Side-chain swaps in a nanobody directed at a bacterial PqqD family protein

Target, a PqqD family protein or one domain of it: MNNQRSVMLGRRGFVLTVAGTFCGVLFSGGRSLYAEIPKIRGIVRDLERDLIEKSRPMRDPSFLCRTAGDKTGLFRKTAGGEQPICRMNRMGRFIWETCNGKNTPREISRLIEQKCAVSHAKAYEDSLPFLVELKNAGAIRI

Starting nanobody (VHH): DVQLVESGGGLVQPGGSLRLSCAASESIFSGATMAWYRQGPGEQRELVAVIVSSGKSAYADSVKGRFTISRDNAKNMVYLLMSNLRPEDTAVYYCNRYSSTPWGQGTQVTVSS

Predicted starting complex, target first:
């Protein structure tokens, strides 16, 4: 059974596969009016990863997580209501909940390992891209 | 969110230098990867340089070695020092969070002999 449930708010996204059950996070990025340079995008991803690895990520209070049935979404509070940011699975929600300013990504991945049939290394490898996505959206602080 | 204000553009001769500034609100700037973009006449807007919150940076090949991006986290400022300017650097320059919208008004840089 496919536990990946992703419905993005835009036209494109990526899928983050998180351990335990088949799941994923799609992030829909609208293409802006500028030409993106793939080399620089990779460099930014690596630099952001370096920053996050040494941090204890903390949820930004302007974001909230809502679960309805099997679906979990991340929303940004605005003056006009709640802006949908992304959908995530149970593992994404767990990562979000452990971003409390007290856990490094390595500690988060150990908590994942304790809850899922996945190695620490795999949990770490899967969780870092999601944490980068959260940081770029402004949903966590480091 | 609120504002990005670019400044420091102008008319400069080939080989000259300019320093662009970007003032951002704390809500935009804090912890963010910041970037400079440019749009030449009739061209798509393109990424020029990025700087992560730690101060590490990366550049488009066309400007590498000539431009330097920097940031002052205490003042919520981003800078672009442009050296050895060429006519093809003529563009409106924009500052923003990396991969974010909307855009400010930008600042015009014109390199003309």
């Amino acid at each position: 059974m496919n536990n990946q449930r992703s419905v993005m708010l835009g036209r494109r996204g990526f899928v983050l596969t998180v351990a335990g059950t088949f799941c994923g996070v799609l992030f829909s990025g609208g293409r802006s009016l500028y030409a993106e340079i793939p080399k620089i995008r990779g460099i930014v991803r690596d630099l952001e990863r370096d920053l996050i690895e040494k941090s204890r990520p903390m949820r930004d209070p302007s974001f909230l997580c809502r679960t309805a049935g099997d679906k979990t979404g991340l929303f940004r509070k605005t003056a006009g209501g709640e802006q949908p940011i992304c959908r995530m699975n149970r593992m994404g929600r767990f990562i979000w909940e452990t971003c409390n300013g007290k856990n490094t990504p390595r500690e988060i991945s150990r908590l994942i390992e304790q809850k899922c049939a996945v190695s620490h290394a795999k949990a770490y490898e899967d969780s870092l891209p999601f944490l980068v996505e959260l940081k770029n959206a402004g949903a966590i602080r480091i | 969110d609120v504002q990005l204000v670019e400044s420091g553009g102008g008319l400069v001769q080939p080989g000259g230098s300019l320093r662009l500034s970007c003032a951002a609100s704390e809500s935009i700037f804090s912890g963010a990867t910041m970037a400079w973009y440019r749009q030449g006449p009739g061209e798509q807007r393109e990424l020029v340089a990025v700087i992560v919150s730690s101060g590490k940076s990366a550049y488009a090949d066309s400007v590498k070695g000539r431009f330097t991006i920097s940031r002052d986290n205490a003042k919520n400022m981003v800078y672009l020092l442009m050296s050895n300017l060429r006519p093809e650097d003529t563009a409106v320059y924009y500052c923003n969070r990396y991969s974010s919208t909307p855009w400010g008004q930008g600042t015009q840089v014109t390199v003309s002999s």

The site combined a helical stretch of the target, running from Lys39 to Leu51, with its C-terminal residues and strand residue Arg76. Along the helix, hydrophobic Ile40, Ile43, Val44, Leu47 and Leu51 were interspersed with charged residues. Both chains are numbered sequentially, without an antibody numbering scheme. Binding was never measured, and all structures and outcomes here were computed. Each variant was built from, and compared with, the best design so far, called the reference.

The first variant, T33Y with V50M, was predicted to weaken binding greatly. The nanobody's Thr33 in CDR1 had hydrogen-bonded to target Glu48, while Val50 in CDR2 rested on target Ile40 and Val44. The variant could not be placed reliably, so crowding by either larger side chain was only a possibility.

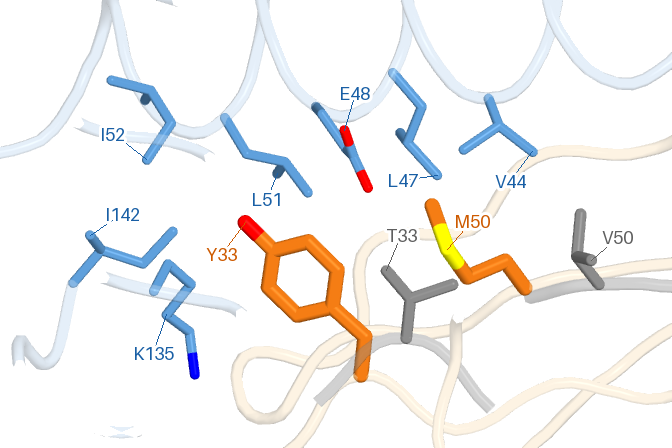
T33Y and V50M near target Val44, Leu47 and Glu48, with old side chains gray, new ones orange and target residues blue. Dashes in these pictures mark polar contacts in a single prediction; the description keeps to bonds found in a majority of the models.

T101S, in CDR3, left predicted affinity essentially unchanged. Thr101 had no consistent partner and serine only grazed target Arg76, so the missing methyl group probably mattered little. The starting design remained the reference.

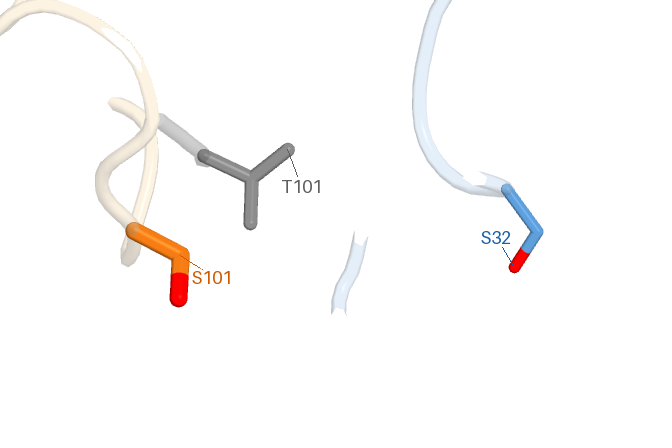
T101S beside target Ser32.

Pairing G31I in CDR1 with R97Y in CDR3 was predicted to destabilize the complex. Gly31 had formed a backbone hydrogen bond to target Lys135, and Arg97 had bonded to the backbone of target Asn136. No dependable arrangement emerged to show which swap was responsible.

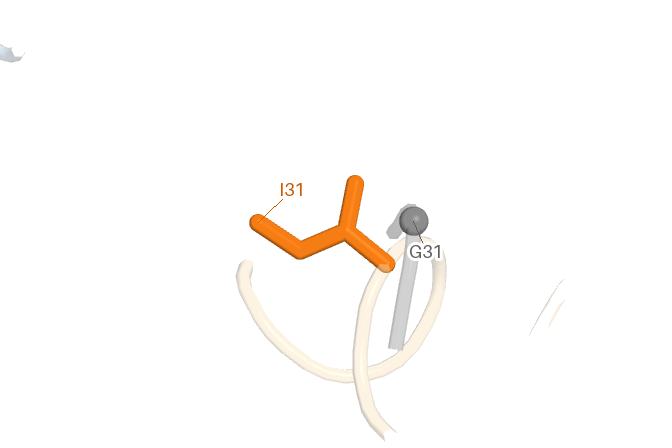
G31I, with no target residue near enough to be drawn.

With T33I and the CDR3 swap S99T, predicted affinity was much lower. Thr33 and Ser99 had hydrogen-bonded to target Glu48 and Tyr34, respectively. Isoleucine resembles threonine in shape but lacks the hydroxyl, which may have mattered, although the second swap and an unresolved binding mode left this open.

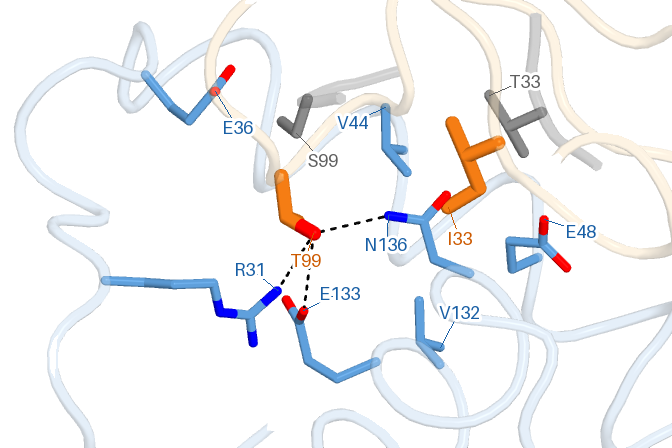
T33I and S99T among target residues including Glu36, Val44, Glu48 and Asn136.

The CDR2 swaps V52L and S54D were predicted to strengthen binding. Leu52 kept valine's contacts with target Leu47 and Leu51 and also reached Glu48, while Asp54 lay against Leu51 as serine had. The nanobody shifted, and its framework residues Tyr37 and Arg45 lost their contacts around target Tyr34. Leucine's extra carbon plausibly covered the helix better. This variant became the reference.

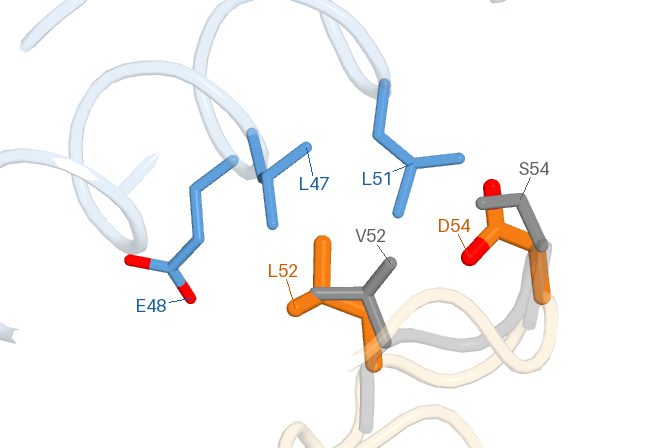
V52L and S54D beside target Leu47, Glu48 and Leu51.

The reversion L52V was predicted to weaken binding. In a shifted complex, valine touched only target Leu47, giving up Glu48 and Leu51. Because Asp54 was retained, this comparison showed that leucine itself contributed to the prediction, probably through its longer reach.

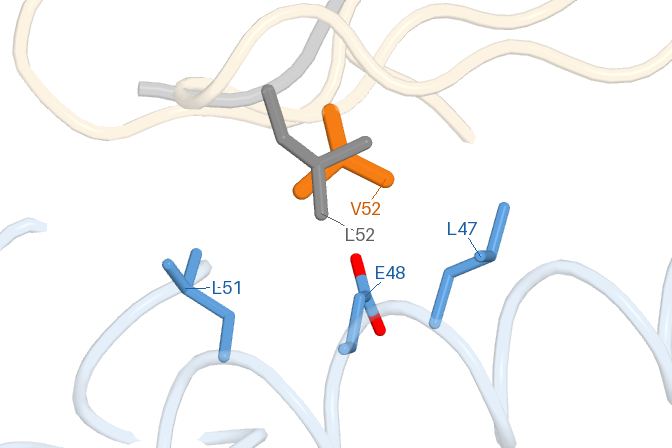
L52V beside target Leu47, Glu48 and Leu51.

Combining L52V with R97N also gave lower predicted affinity. Valine met target Leu47 and Leu51 but missed Glu48. Arg97 had only brushed the target from Lys135 to Gly138, and the shorter asparagine found no regular partner. Since L52V alone was unfavorable, the effect of R97N was unclear.

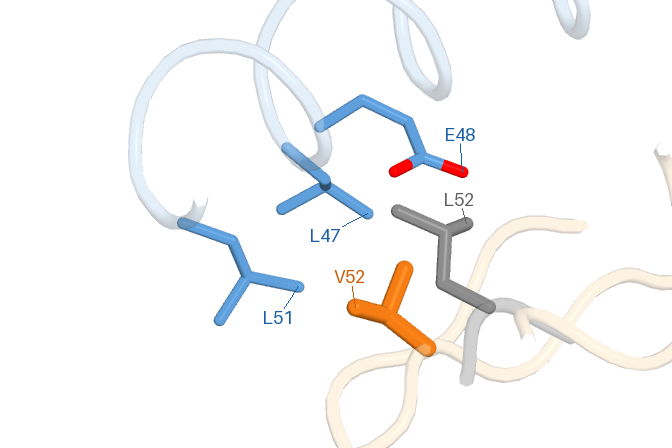
The L52V swap of this pair, with target Leu47, Glu48 and Leu51.

G31D together with K56R, in CDR2, was predicted to stabilize the complex. Gly31 had by then only skimmed target Lys135, whereas Asp31 formed a backbone hydrogen bond to it, a salt bridge with Arg141 and a hydrogen bond to the Ile142 backbone. Arg56 lay along target Leu47, which lysine had scarcely reached, and paired with Asp50.

As the nanobody resettled, its Glu26 gained a salt bridge with target Arg76, and its Thr33 gained contact with Glu48 and a backbone hydrogen bond to Asn136. Each swap met an opposite charge, so either or both could have helped, and both entered the reference.

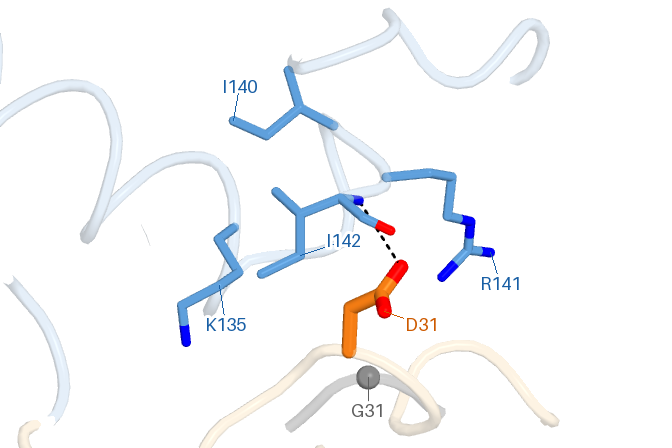
G31D beside target Lys135, Ile140, Arg141 and Ile142.

Introducing L52W and the CDR3 swap Y98W lowered predicted affinity sharply. Leu52 had fitted against target Leu47, Glu48 and Leu51, and Tyr98 against Val44. One or both indole rings may have been too bulky for the helix surface, but no trustworthy complex was obtained.

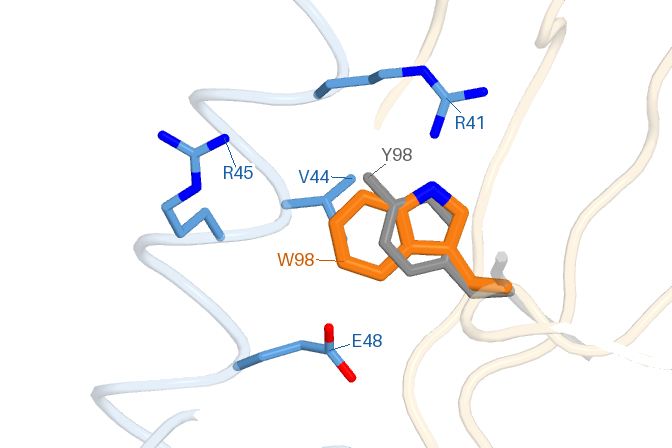
Y98W overlaid on the reference complex, near target Arg41, Val44, Arg45 and Glu48.

On its own, R56Y was predicted to destabilize the complex severely. The nanobody bound in a different orientation, with tyrosine hydrogen-bonding to target Asp50 and touching Lys54. Arginine's salt bridge and its contact with target Leu47 were gone, suggesting that a neutral ring could not replace a flexible, positively charged chain.

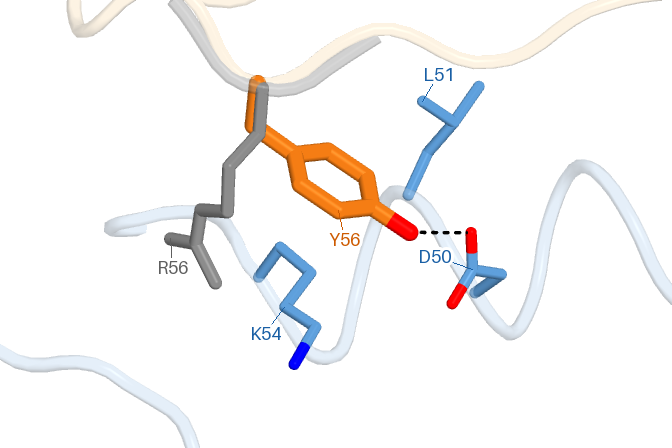
R56Y near target Asp50, Leu51 and Lys54, with the earlier nanobody overlaid on the variant complex.

I28V in CDR1 and D54H in CDR2 were together predicted to weaken binding. Valine lost isoleucine's light contacts with target Arg76, Ala137 and Gly138, while histidine still lay against Leu51. The nanobody's Glu26 also lost its salt bridge, and Thr33 its Glu48 packing and backbone bond to Asn136. CDR1 may have loosened, though neither swap was isolated.

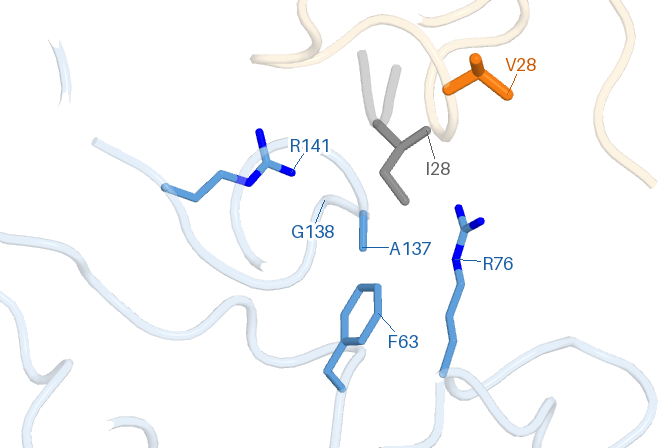
I28V near target Phe63, Arg76, Ala137, Gly138 and Arg141.

Predicted affinity fell steeply with R56N and Y98L. Asparagine was too short and neutral to reproduce arginine's pairing with target Asp50, and leucine replaced the ring that had covered target Val44. The result agreed with a need for positive charge at position 56, but the binding mode was uncertain and Y98L could also have contributed.

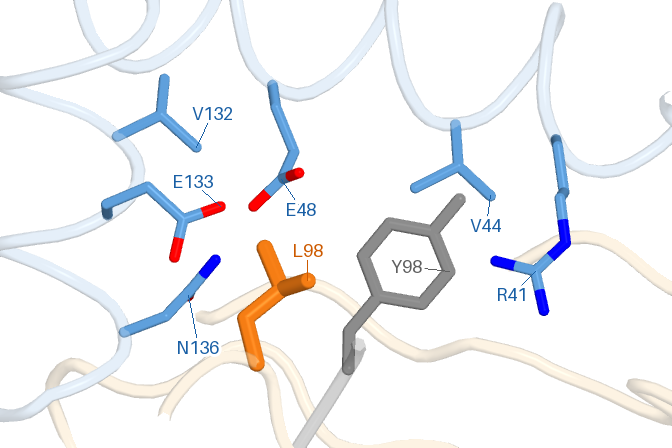
Y98L overlaid on the reference complex, near target Arg41, Val44 and Glu48.

For D31Q, predicted affinity was higher. Glutamine retained the hydrogen bonds to target Lys135 and the Ile142 backbone, and still lay against Arg141. With a shift of the nanobody, it gave up the salt bridge and the packing against Ile142, and neighboring Ser30 lost a hydrogen bond to Arg141. These contacts did not explain the gain, but a negative charge here was evidently dispensable. Gln31 was carried forward.

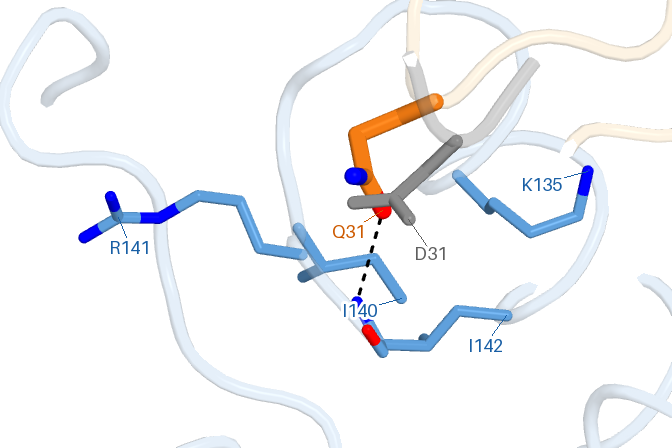
D31Q beside target Lys135, Ile140, Arg141 and Ile142.

A32D in CDR1, combined with S99N, was predicted to weaken binding drastically. Ala32 had nestled against target Asn136, whereas aspartate made no lasting contact. Asn99 hydrogen-bonded to target Arg41, which serine had only grazed, and so did the nanobody's Tyr98. However, the shifted CDR1 lost the Glu26 and Ile28 contacts with target Arg76 and the Gln31 bond to Lys135. Those losses apparently outweighed the new bonds.

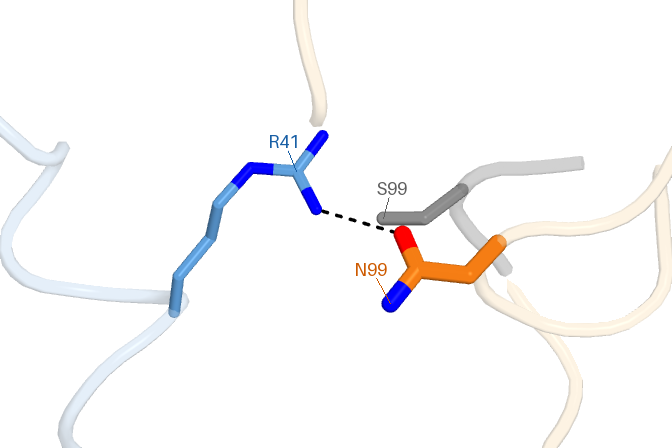
S99N beside target Arg41.

The variant carrying V50L and Y98R was predicted to destabilize the complex. Leu50 stayed on target Val44, but Arg98 left it to form salt bridges with Glu48 and Glu133. The nanobody moved, gaining hydrogen bonds from Ser53 to target Lys135 and from Arg97 to the Ala137 backbone. Meanwhile, its Thr33 lost contacts with Glu48 and Lys135, and its framework Leu47 left target Arg41. The new polar contacts seemingly did not repay these losses.

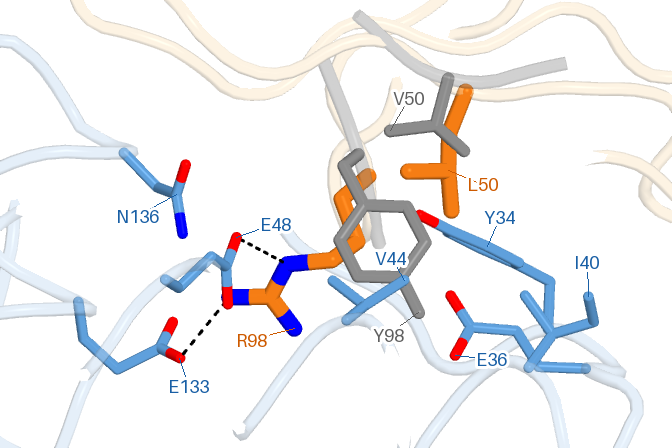
Y98R and V50L among target residues including Ile40, Val44, Glu48 and Glu133.

V50N with L52F gave far lower predicted affinity. Asparagine put a polar amide where valine had met target Val44, and phenylalanine put a rigid ring where leucine had fitted beside Leu47, Glu48 and Leu51. Either could have disrupted hydrophobic packing, but the variant had no reliable placement.

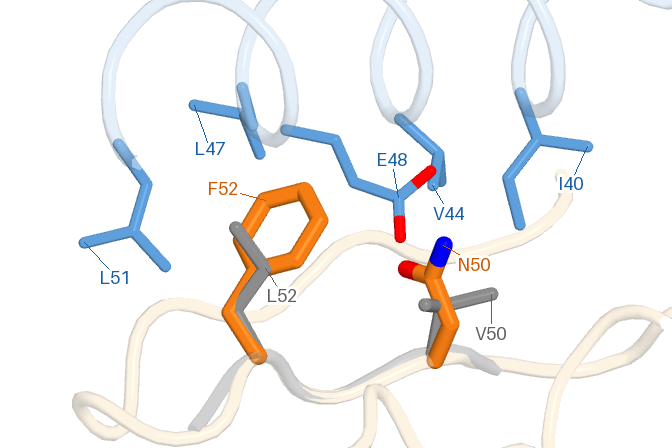
L52F and V50N overlaid on the reference complex, near target Val44, Leu47, Glu48 and Leu51.

The best design overall was the D31Q variant, which differed from the start by G31Q, V52L, S54D and K56R. Its interface was modelled with confidence, and its predicted affinity was much higher than that of the starting nanobody.

Final sequence: DVQLVESGGGLVQPGGSLRLSCAASESIFSQATMAWYRQGPGEQRELVAVILSDGRSAYADSVKGRFTISRDNAKNMVYLLMSNLRPEDTAVYYCNRYSSTPWGQGTQVTVSS

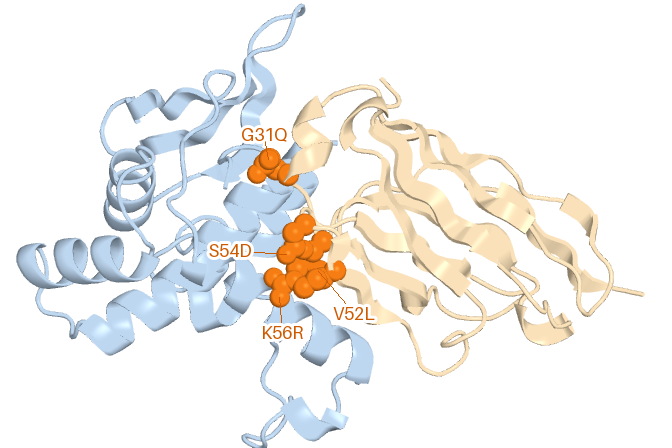
The final complex, with the target pale blue, the nanobody pale orange and the changed side chains as orange spheres.

The predictions favored hydrophobic coverage of the target helix, bordered by polar contacts. The nanobody's Leu47 and Ala58 covered target Ile40, its Val50 and Tyr98 covered Val44, and its Leu52 spanned target Leu47 to Leu51. Along that helix, the nanobody's Arg56 paired with target Asp50 and its Asp61 with Lys39. In CDR1, Glu26 and Ile28 met target Arg76, while Gln31, Ala32 and Thr33 engaged the C-terminal region, with the threonine also bonding to Glu48.

Single swaps gave the firmest preferences: leucine over valine at nanobody position 52, arginine over tyrosine at 56, and glutamine over aspartate at 31. Paired swaps argued more tentatively for keeping Ala32, Thr33, Val50, Arg97 and Tyr98, and for avoiding aromatic bulk at 33 and 52. The predictions did not favor new hydrogen bonds or salt bridges that came at the expense of established CDR1 contacts.